# Side-chain replacements in an Fv against a cyanobacterial phosphatase

A phenylalanine on one helix of the target stood out in the binding site, with several antibody side chains gathered around its ring. The target was a DSP-PTPase phosphatase fused to NAD+ kinase domain-containing protein from Cyanobacteriota, and the sequence used may be one domain of it. All structures and binding effects here were computed, and none was tested by experiment.

Target sequence: MGDRVEEIANFLRISDRIGTAGQPNAFQFAAIRAAGYQTVINLALSSSDHALLNEAAVAQSARLEYFHIPVVWDKPTLMDFEFFCQIMKRRPDRKLFIHCAANKRVSVFVYLWRRIHQQESDETAKQDLQRIWQPNEIWTAFIQQVLDRYLPIPEVPEVPVSDPSTTQNGAKIQDRP

Starting Fv: VH: QVQLQESGPGLVKPSETLSLTCTVSGFSISGYLWHWVRQAPGKGLEWLGVIDSSGNALYNTPFTSRLTISVDTSKNQFSLKLSSVTAADTAVYYCARNRDDPFDHWGQGTLVTVSS VL: EIVLTQSPDFQSVTPKEKVTITCRASQSVLSFLHWYQQKPDQSPKLLIKHASTLVSGIPSRFSGSGSGTDFTLTINSLEAEDAATYYCQQVRSNLYTFGQGTKLEIK

In silico complex, binder last:
């Protein structure tokens, strides 16, 4: 029974290529590899409850590529998210297992990835986030901070407005769908 | 109190590797982001890259093939290696720090000249 | 890639004048834009953070304004010690970008 990835604390399969969870124990890394995951991203601090002393070595022993982004629980940063996104973008063909202590930090990061880089709607992406938790005030503010940084304020409303300077009057407007 | 100090050779031959170290004193390297910025003589500031205390790094696009930034938390240091240098890499190199704010601490800078 | 373009590149200025330097971003950076002063042979020094917030210890004659793509650094009543090069910096994207700089010299 300890050989199934679904037994890892707070496990949630997001897609065929993305699984999320809380902290695996050392033996569960073999199950992660056996389930076909190739890359592990850990967002927990090394001081978190149940953190492994040398998780990178455990992951290497299981033939898993390993990344650690220590996201401080009450001070997530835009650069934490940017490091996460760079790892995700550079592994488009890999099956990714992403964990923290309880999946709460990860659920927010994956929600943001889906909104920003997969262009999913809030309604679609938030369903998986809400299975894990309702973000507190800090994490709600972080979500908005990241969305504001990466998603532009709606540039021009979809109102019938002529743009004579760039679209060249009626011709440009006619060409815009 | 909080100080960043660049160190390394001031002269590097073309095609070799430029190597610099920033020593941080007065606070822990953990919890902050650490940057390298350079300034060619008479030119503007150019951001090179950033690293955190876990070794996660991002590099400015022109440097992705030649630049490595590394961190040694036991020595409270982070380092830069720039391979295959040319005269165009002659610059004053600064280390700098931030968290979510702009760069609030800078080193004094060190001139590195790439010359035969 | 976000490009920051400053204007002017160079300006000869008289003490006590009001001086305005602009920074234009190729894409919106919201308010994630900062201003630095660099005197000859010195490290850059942060003046203004988040477009308009004056850093503690910086003289009140410095101010910043703008959001989105158009930003302004203003020096009300220039002093001789303000002769320096000024840089804007954006931090909205995962790449930190500086403007090309604006050099102020005293006439």
């Amino acid at each position: 029974m300890g050989d199934r990835v679904e037994e890892i604390a707070n496990f949630l399969r997001i897609s065929d290529r993305i699984g999320t969870a809380g902290q695996p124990n050392a033996f569960q890394f073999a199950a992660i590899r056996a389930a076909g995951y190739q890359t592990v991203i850990n967002l927990a601090l090394s001081s978190s409850d149940h953190a492994l002393l040398n998780e990178a070595a455990v992951a290497q022993s299981a033939r898993l590529e390993y990344f650690h982004i220590p996201v401080v629980w009450d001070k997530p940063t835009l650069m934490d998210f940017e490091f996460f996104c760079q790892i995700m973008k550079r592994r488009p063909d890999r099956k990714l297992f992403i964990h923290c202590a309880a999946n709460k930090r990860v659920s927010v990061f994956v929600y943001l990835w889906r909104r920003i880089h997969q262009q999913e709607s809030d309604e679609t992406a938030k369903q998986d986030l809400q299975r894990i938790w309702q973000p507190n005030e800090i994490w709600t503010a972080f979500i908005q901070q990241v969305l504001d940084r990466y998603l532009p304020i709606p540039e021009v409303p979809e109102v019938p407005v002529s743009d004579p300077s760039t679209t060249q009057n009626g011709a440009k407007i006619q060409d815009r769908p | 109190q909080v100080q960043l100090q660049e160190s390394g050779p001031g002269l590097v031959k073309p095609s070799e590797t430029l190597s610099l170290t920033c020593t941080v004193s007065g606070f822990s390297i953990s919890g902050y982001l650490w940057h390298w910025v350079r300034q060619a003589p008479g030119k503007g500031l150019e951001w090179l890259g950033v690293i955190d205390s876990s070794g996660n790094a991002l590099y400015n696009t022109p440097f992705t093939s030649r630049l490595t930034i590394s961190v040694d938390t036991s020595k409270n240091q982070f380092s830069l290696k720039l391979s295959s240098v040319t005269a165009a890499d002659t610059a004053v190199y600064y280390c700098a720090r931030n968290r979510d704010d702009p760069f609030d601490h800078w080193g004094q800078g060190t001139l590195v000249t790439v010359s035969s | 890639e976000i490009v920051l373009t400053q204007s002017p590149d160079f300006q000869s200025v008289t003490p006590k004048e009001k001086v305005t330097i602009t920074c234009r971003a190729s894409q919106s950076v919201l308010s994630f834009l900062h201003w630095y002063q660099q005197k000859p042979d010195q490290s850059p020094k942060l003046l203004i953070k988040h477009a308009s917030t004056l850093v503690s210890g910086i003289p009140s004659r410095f101010s910043g304004s703008g959001s989105g793509t158009d930003f302004t650094l203003t020096i009300n009543s220039l002093e001789a010690e303000d002769a320096a090069t000024y840089y804007c910096q954006q931090v909205r994207s995962n790449l930190y970008t500086f403007g090309q700089g604006t050099k102020l010299e005293i006439k």

Numbering is sequential along each chain. Antibody residues carry the prefix VH or VL, and all others belong to the target.

At the start, VH Leu33, VH Val50 and VH Leu58 lay against both Phe83 and nearby Met79. VH Asn56 hydrogen-bonded to the backbone of His68, while VL loops held a second patch around Asp148 and Arg149. Each step was made on the parent, meaning the best design so far, and compared with it.

## Step 1: VH N56Y

VH N56Y was expected to weaken the complex. In CDR-H2, the asparagine had linked two parts of the site, bonding to the strand backbone at His68 while resting on Phe83. The tyrosine variant had no reliable pose, but its long ring probably could not reproduce that short-range bond. The parent was kept.

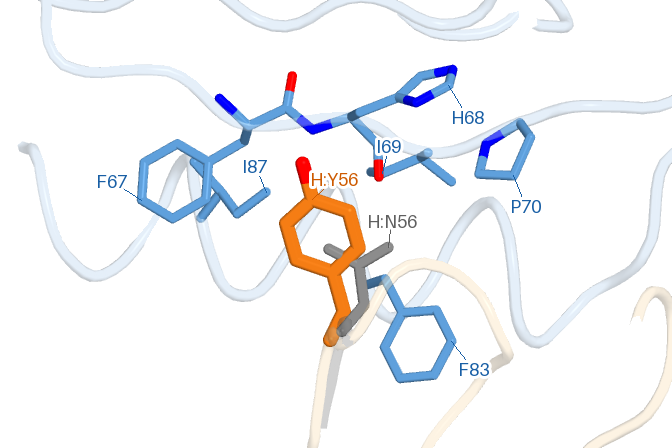
VH N56Y overlaid on the parent's pose near His68 and Phe83, with the old side chain gray, the new one orange and target residues blue. Throughout, dashed lines are the polar contacts of just the one model drawn; the text goes by what most predictions agree on, which may be fewer bonds.

## Step 2: VH N56W

With VH N56W, predicted engagement was impaired. Tryptophan might in principle stack on Phe83, but the model could not place this variant with confidence. Loss of the amide's bond to His68 was a plausible cost, and asparagine stayed.

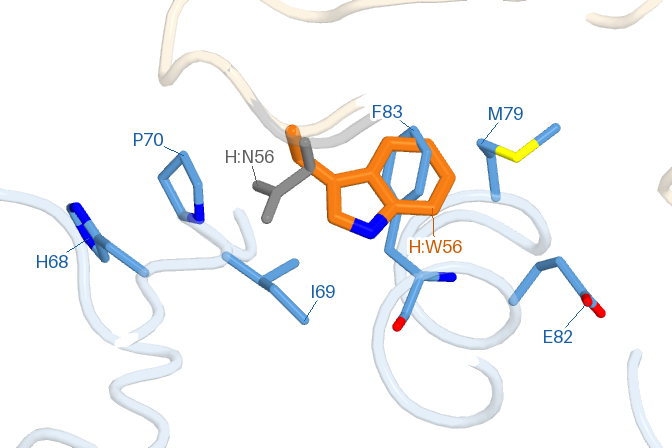
VH N56W overlaid on the parent's pose beside His68, Met79 and Phe83.

## Step 3: VH D52Y

According to the model, VH D52Y likely diminished binding. Although charged, this CDR-H2 aspartate had sat against Phe83. The variant's pose was uncertain, so crowding around an already well-covered ring was only an inference. The replacement was dropped.

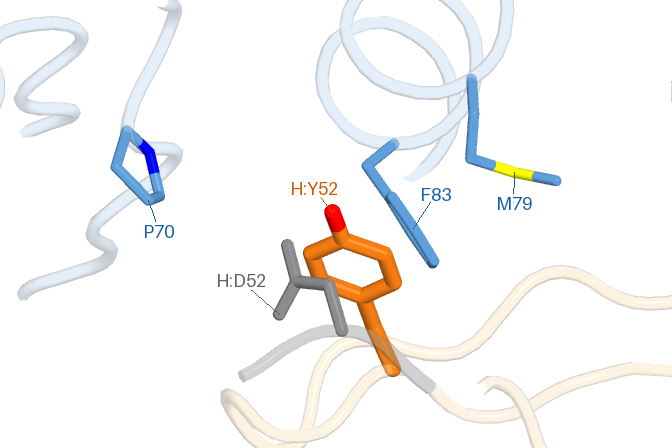
VH D52Y with Pro70, Met79 and Phe83.

## Step 4: VH V50F

Evaluation of VH V50F predicted poorer binding. The compact CDR-H2 valine had touched both Met79 and Phe83. Phenylalanine kept the hydrophobic character yet gave no dependable pose, which pointed to size or shape as the problem. Valine remained.

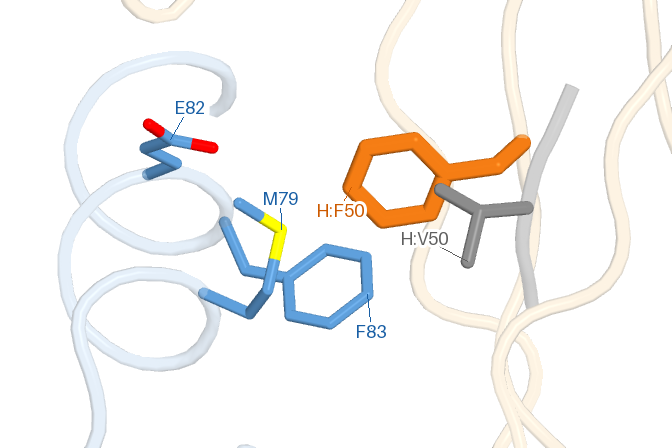
VH V50F beside Met79, Glu82 and Phe83.

## Step 5: VL L30W

A weaker complex was expected from VL L30W. In CDR-L1, leucine had leaned on Asp148 and the loop residue Ile153. The broad, rigid indole may have fitted that surface less well, though its placement was unresolved. The parent stood.

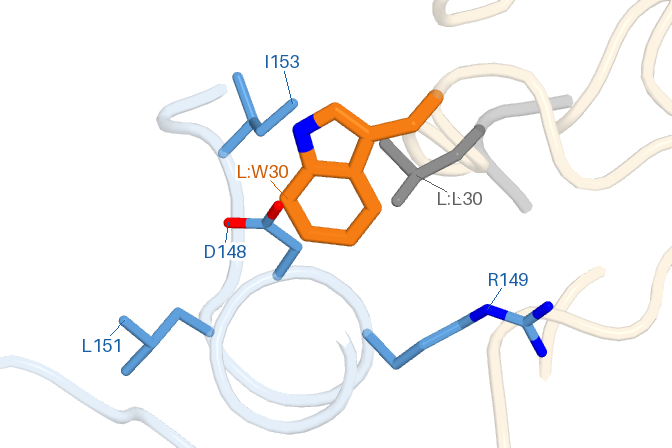
VL L30W near Asp148, Arg149 and Ile153.

## Step 6: VH N56S

When the Fv took on VH N56S, modelled engagement suffered, and the variant was set aside. No trustworthy pose emerged. Serine is polar and adds no bulk, but it may have been too short to reach the His68 backbone while touching Phe83.

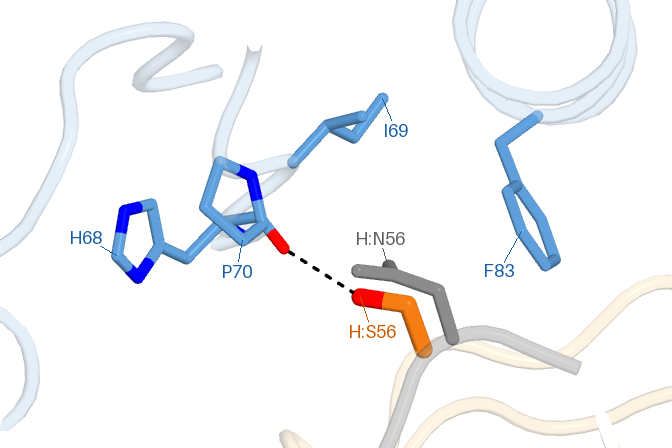
VH N56S with His68, Pro70 and Phe83.

## Step 7: VH D100L

The model indicated that VH D100L likely reduced binding. This CDR-H3 aspartate had only grazed Thr77, and the leucine variant could not be placed reliably, so the contacts did not explain the loss. Aspartate was retained.

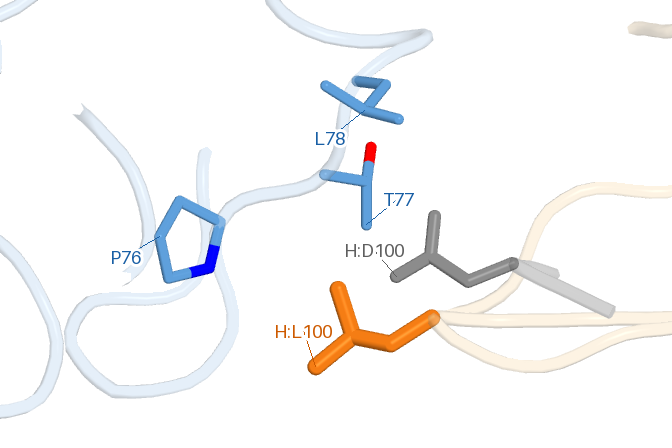
VH D100L next to Pro76, Thr77 and Leu78.

## Step 8: VL R92Y

The calculation for VL R92Y suggested poorer binding. The CDR-L3 arginine had hydrogen-bonded to the backbone of Asp148, Arg149 and Leu151 while lying along Arg149. A guanidinium group suits the free carbonyls at a helix end, and a tyrosine hydroxyl probably could not stand in for it. The variant had no settled pose and was discarded.

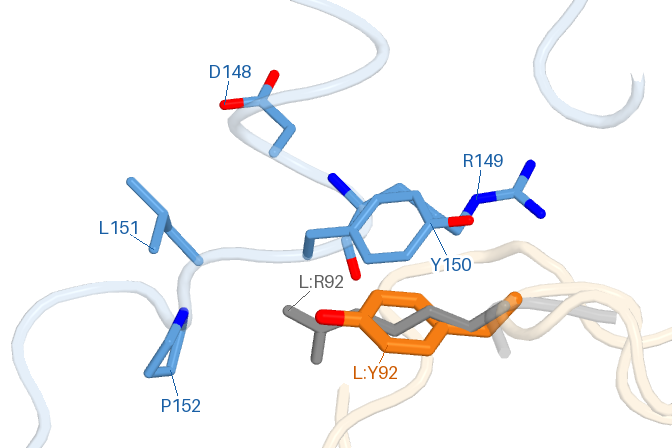
VL R92Y overlaid on the parent's pose near Asp148, Arg149 and Leu151.

## Step 9: VH D52M

VH D52M was expected to loosen the complex. Methionine often pairs well with aromatic rings, but no credible pose showed it taking over the aspartate's contact with Phe83. Together with the tyrosine result, this suggested a preference for a short or polar side chain. The parent was unchanged.

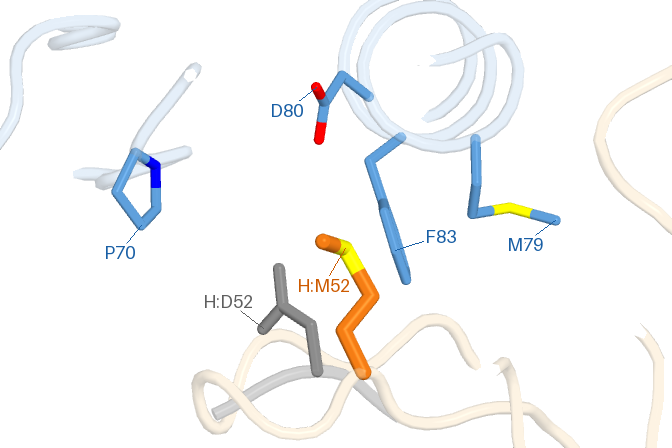
VH D52M among Pro70, Met79, Asp80 and Phe83.

## Step 10: VH N56H

With VH N56H in place, engagement was predicted to fall. Histidine can donate a hydrogen bond, but its ring would probably present the donor to the His68 backbone at a different distance and angle. The pose was doubtful, and asparagine was kept.

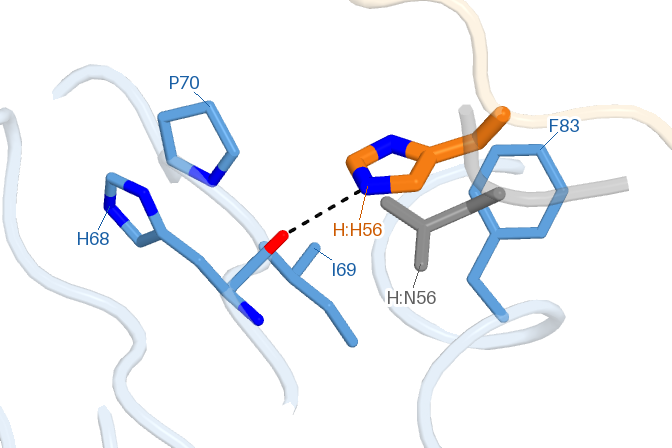
VH N56H beside His68, Ile69 and Phe83.

## Step 11: VL R92V

By the model's account, VL R92V likely diminished binding. Valine has neither arginine's reach nor a side-chain donor for the backbone around Asp148. That was a plausible cause, although the variant's placement was unclear. Arginine stayed.

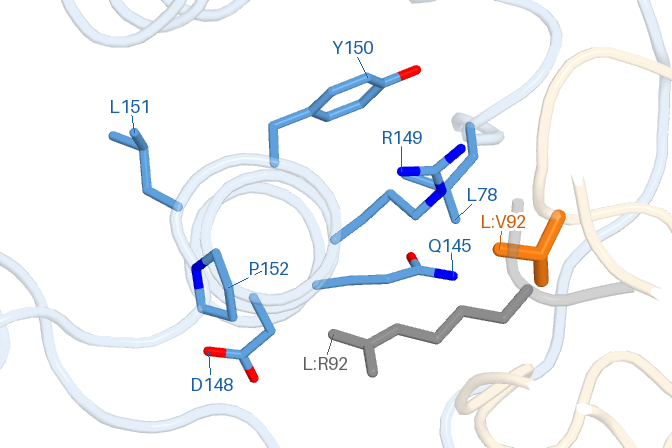
VL R92V with Asp148, Arg149 and Leu151.

## Step 12: VH N56I

Assessment of VH N56I predicted poorer binding. Isoleucine could offer Phe83 a nonpolar surface, but its side chain cannot bond to His68. No firm pose was obtained, and the replacement was not carried forward.

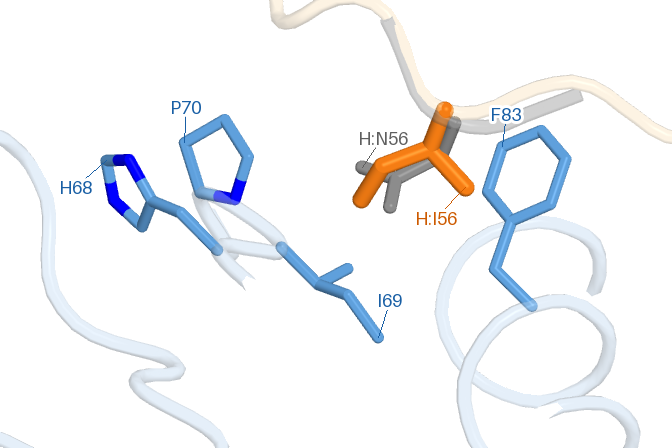
VH N56I overlaid on the parent's pose near His68, Pro70 and Phe83.

## Step 13: VH D101G

VH D101G was expected to strengthen the complex, and it entered the parent. Neither residue at this CDR-H3 position held a steady contact with the target. The pose shifted and VL Leu30 lost touch with Asp148, so the contacts did not explain the gain. Glycine may have let the loop relax, or removing a negative charge may have helped.

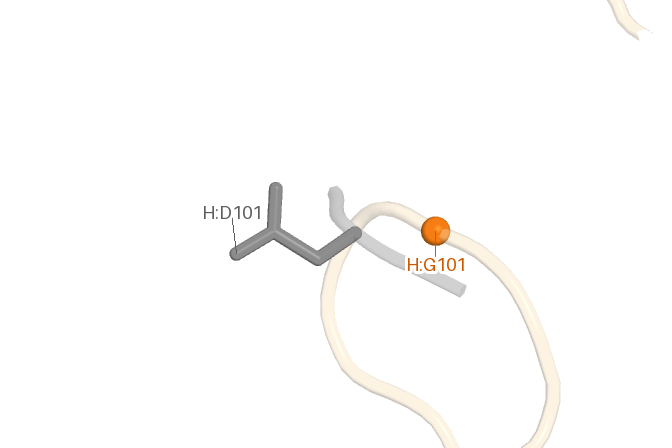
VH D101G, with no target residue close enough to draw.

## Step 14: VH A57T + VL F32E

Once the Fv carried VH A57T + VL F32E, predicted engagement was enhanced, and both replacements were kept. In CDR-H2, alanine had brushed Phe83, and threonine lightly touched Gln86 as well. In CDR-L1, phenylalanine had rested on Arg149, whereas glutamate found no lasting partner in the shifted pose. A negative charge near Arg149 might have been favorable, but no steady salt bridge appeared. Neither replacement was tried alone, so neither could be credited.

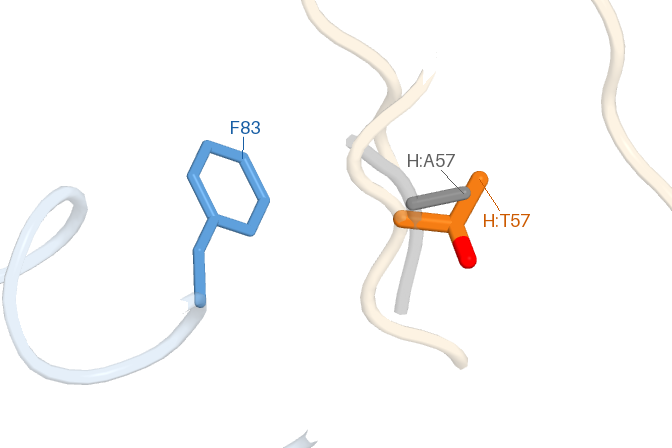
VH A57T beside Phe83.

## Step 15: VH N56L

The model indicated that VH N56L likely diminished binding by a large margin. In the updated parent, asparagine still bonded to the His68 backbone and touched Phe83, while the leucine variant had no convincing pose. Leucine resembles asparagine in shape but lacks the amide, which implicated the hydrogen bond. The parent was kept.

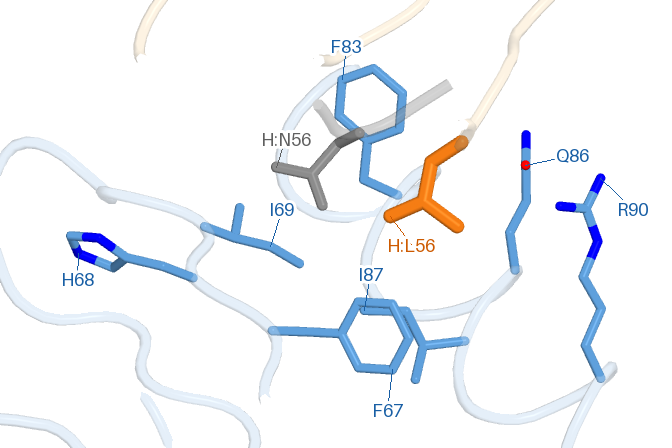
VH N56L near His68, Phe83, Gln86 and Ile87.

## Step 16: VL R92D

The calculation for VL R92D suggested poorer binding. In this parent, arginine bonded to the Asp148 backbone and, through its own backbone, to Arg149. Aspartate formed a salt bridge with Arg149 instead, but the pose moved and VH Leu33 came away from Met79. The charge pair apparently did not repay those losses, and arginine remained.

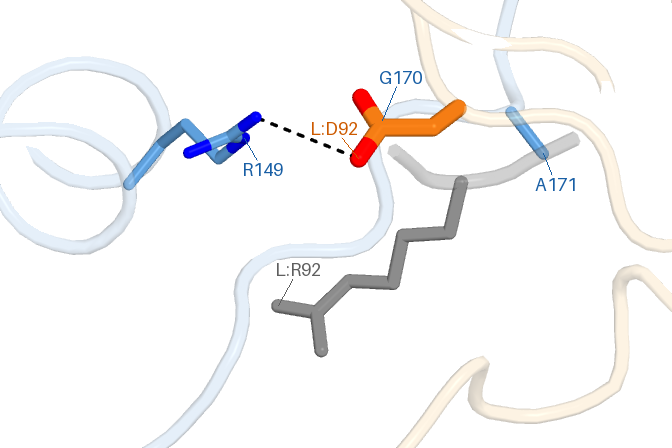
VL R92D with Arg149, Gly170 and Ala171, the parent overlaid on the new pose.

## Step 17: VH L33H

VH L33H was expected to strengthen the complex greatly, and it was adopted. The CDR-H1 leucine had lain against Met79 and Phe83. Histidine kept Met79, exchanged Phe83 for Thr77 and hydrogen-bonded to Asp80. A ring that both packs and donates a hydrogen bond probably suited this border between nonpolar and acidic surface.

Elsewhere, VH Ser54 gained a hydrogen bond to His68 and contact with Pro70, which may have contributed. The predicted gain came even though VH Leu58 left Glu82 and VH Arg99 came near the like-charged Lys75.

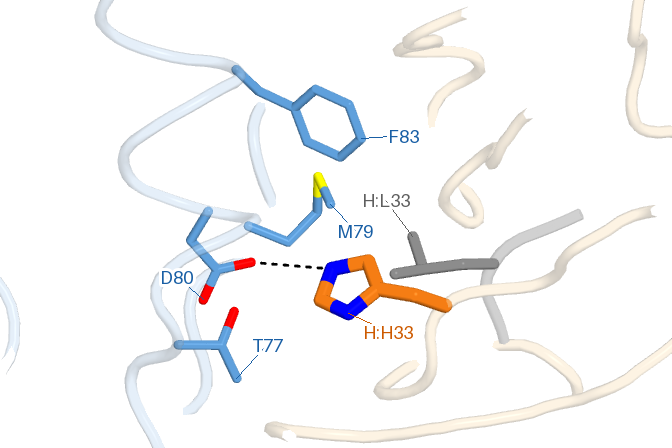
VH L33H with Thr77, Met79, Asp80 and Phe83.

## The resulting design

The best design combined VH L33H + VH A57T + VH D101G + VL F32E. Its predicted binding was far better than that of the starting Fv, and its interface was modelled with confidence.

Final Fv: VH: QVQLQESGPGLVKPSETLSLTCTVSGFSISGYHWHWVRQAPGKGLEWLGVIDSSGNTLYNTPFTSRLTISVDTSKNQFSLKLSSVTAADTAVYYCARNRDGPFDHWGQGTLVTVSS VL: EIVLTQSPDFQSVTPKEKVTITCRASQSVLSELHWYQQKPDQSPKLLIKHASTLVSGIPSRFSGSGSGTDFTLTINSLEAEDAATYYCQQVRSNLYTFGQGTKLEIK

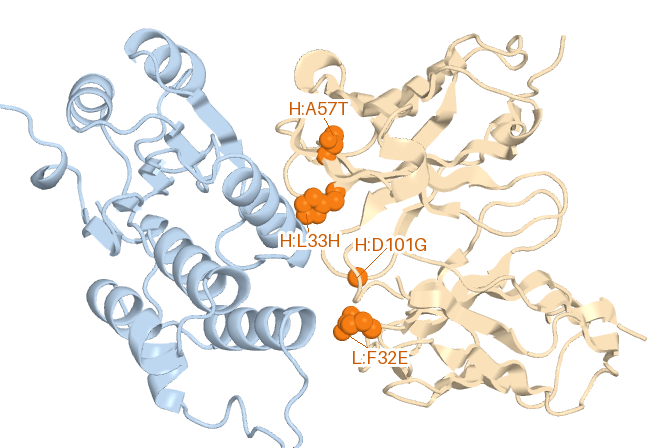
The whole final complex, with the target pale blue, the Fv pale orange and side chains that differ from the start as orange spheres.

## What this target wants from a binder

The predictions favored a close fit over Met79 and Phe83, edged with hydrogen bonds. In the final model, VH His33, VH Val50, VH Leu58 and VL Tyr96 covered Met79, while VH Asp52 and VH Asn56 met Phe83. Among the residues tried, the preferences were a small hydrophobe at VH 50, a short polar group at VH 52 and a polar ring able to reach Asp80 at VH 33.

On either side, the models favored donors to the target's backbone: asparagine at VH 56 for His68, and arginine at VL 92 for Asp148. Further hydrogen bonds joined VH Ser54 to His68, the VH Thr57 backbone to Gln86, VH Asp100 to Gln145 and VL Asn94 to Glu82. Glycine was preferred at VH 101 despite making no steady contact, and VH Thr57 and VL Glu32 were supported only as a pair.

The predictions argued against extra bulk at VH 50, VH 52 or VL 30, and against leucine at VH 100. They also disfavored every tested replacement of VH Asn56 or VL Arg92, even one that offered a salt bridge in return.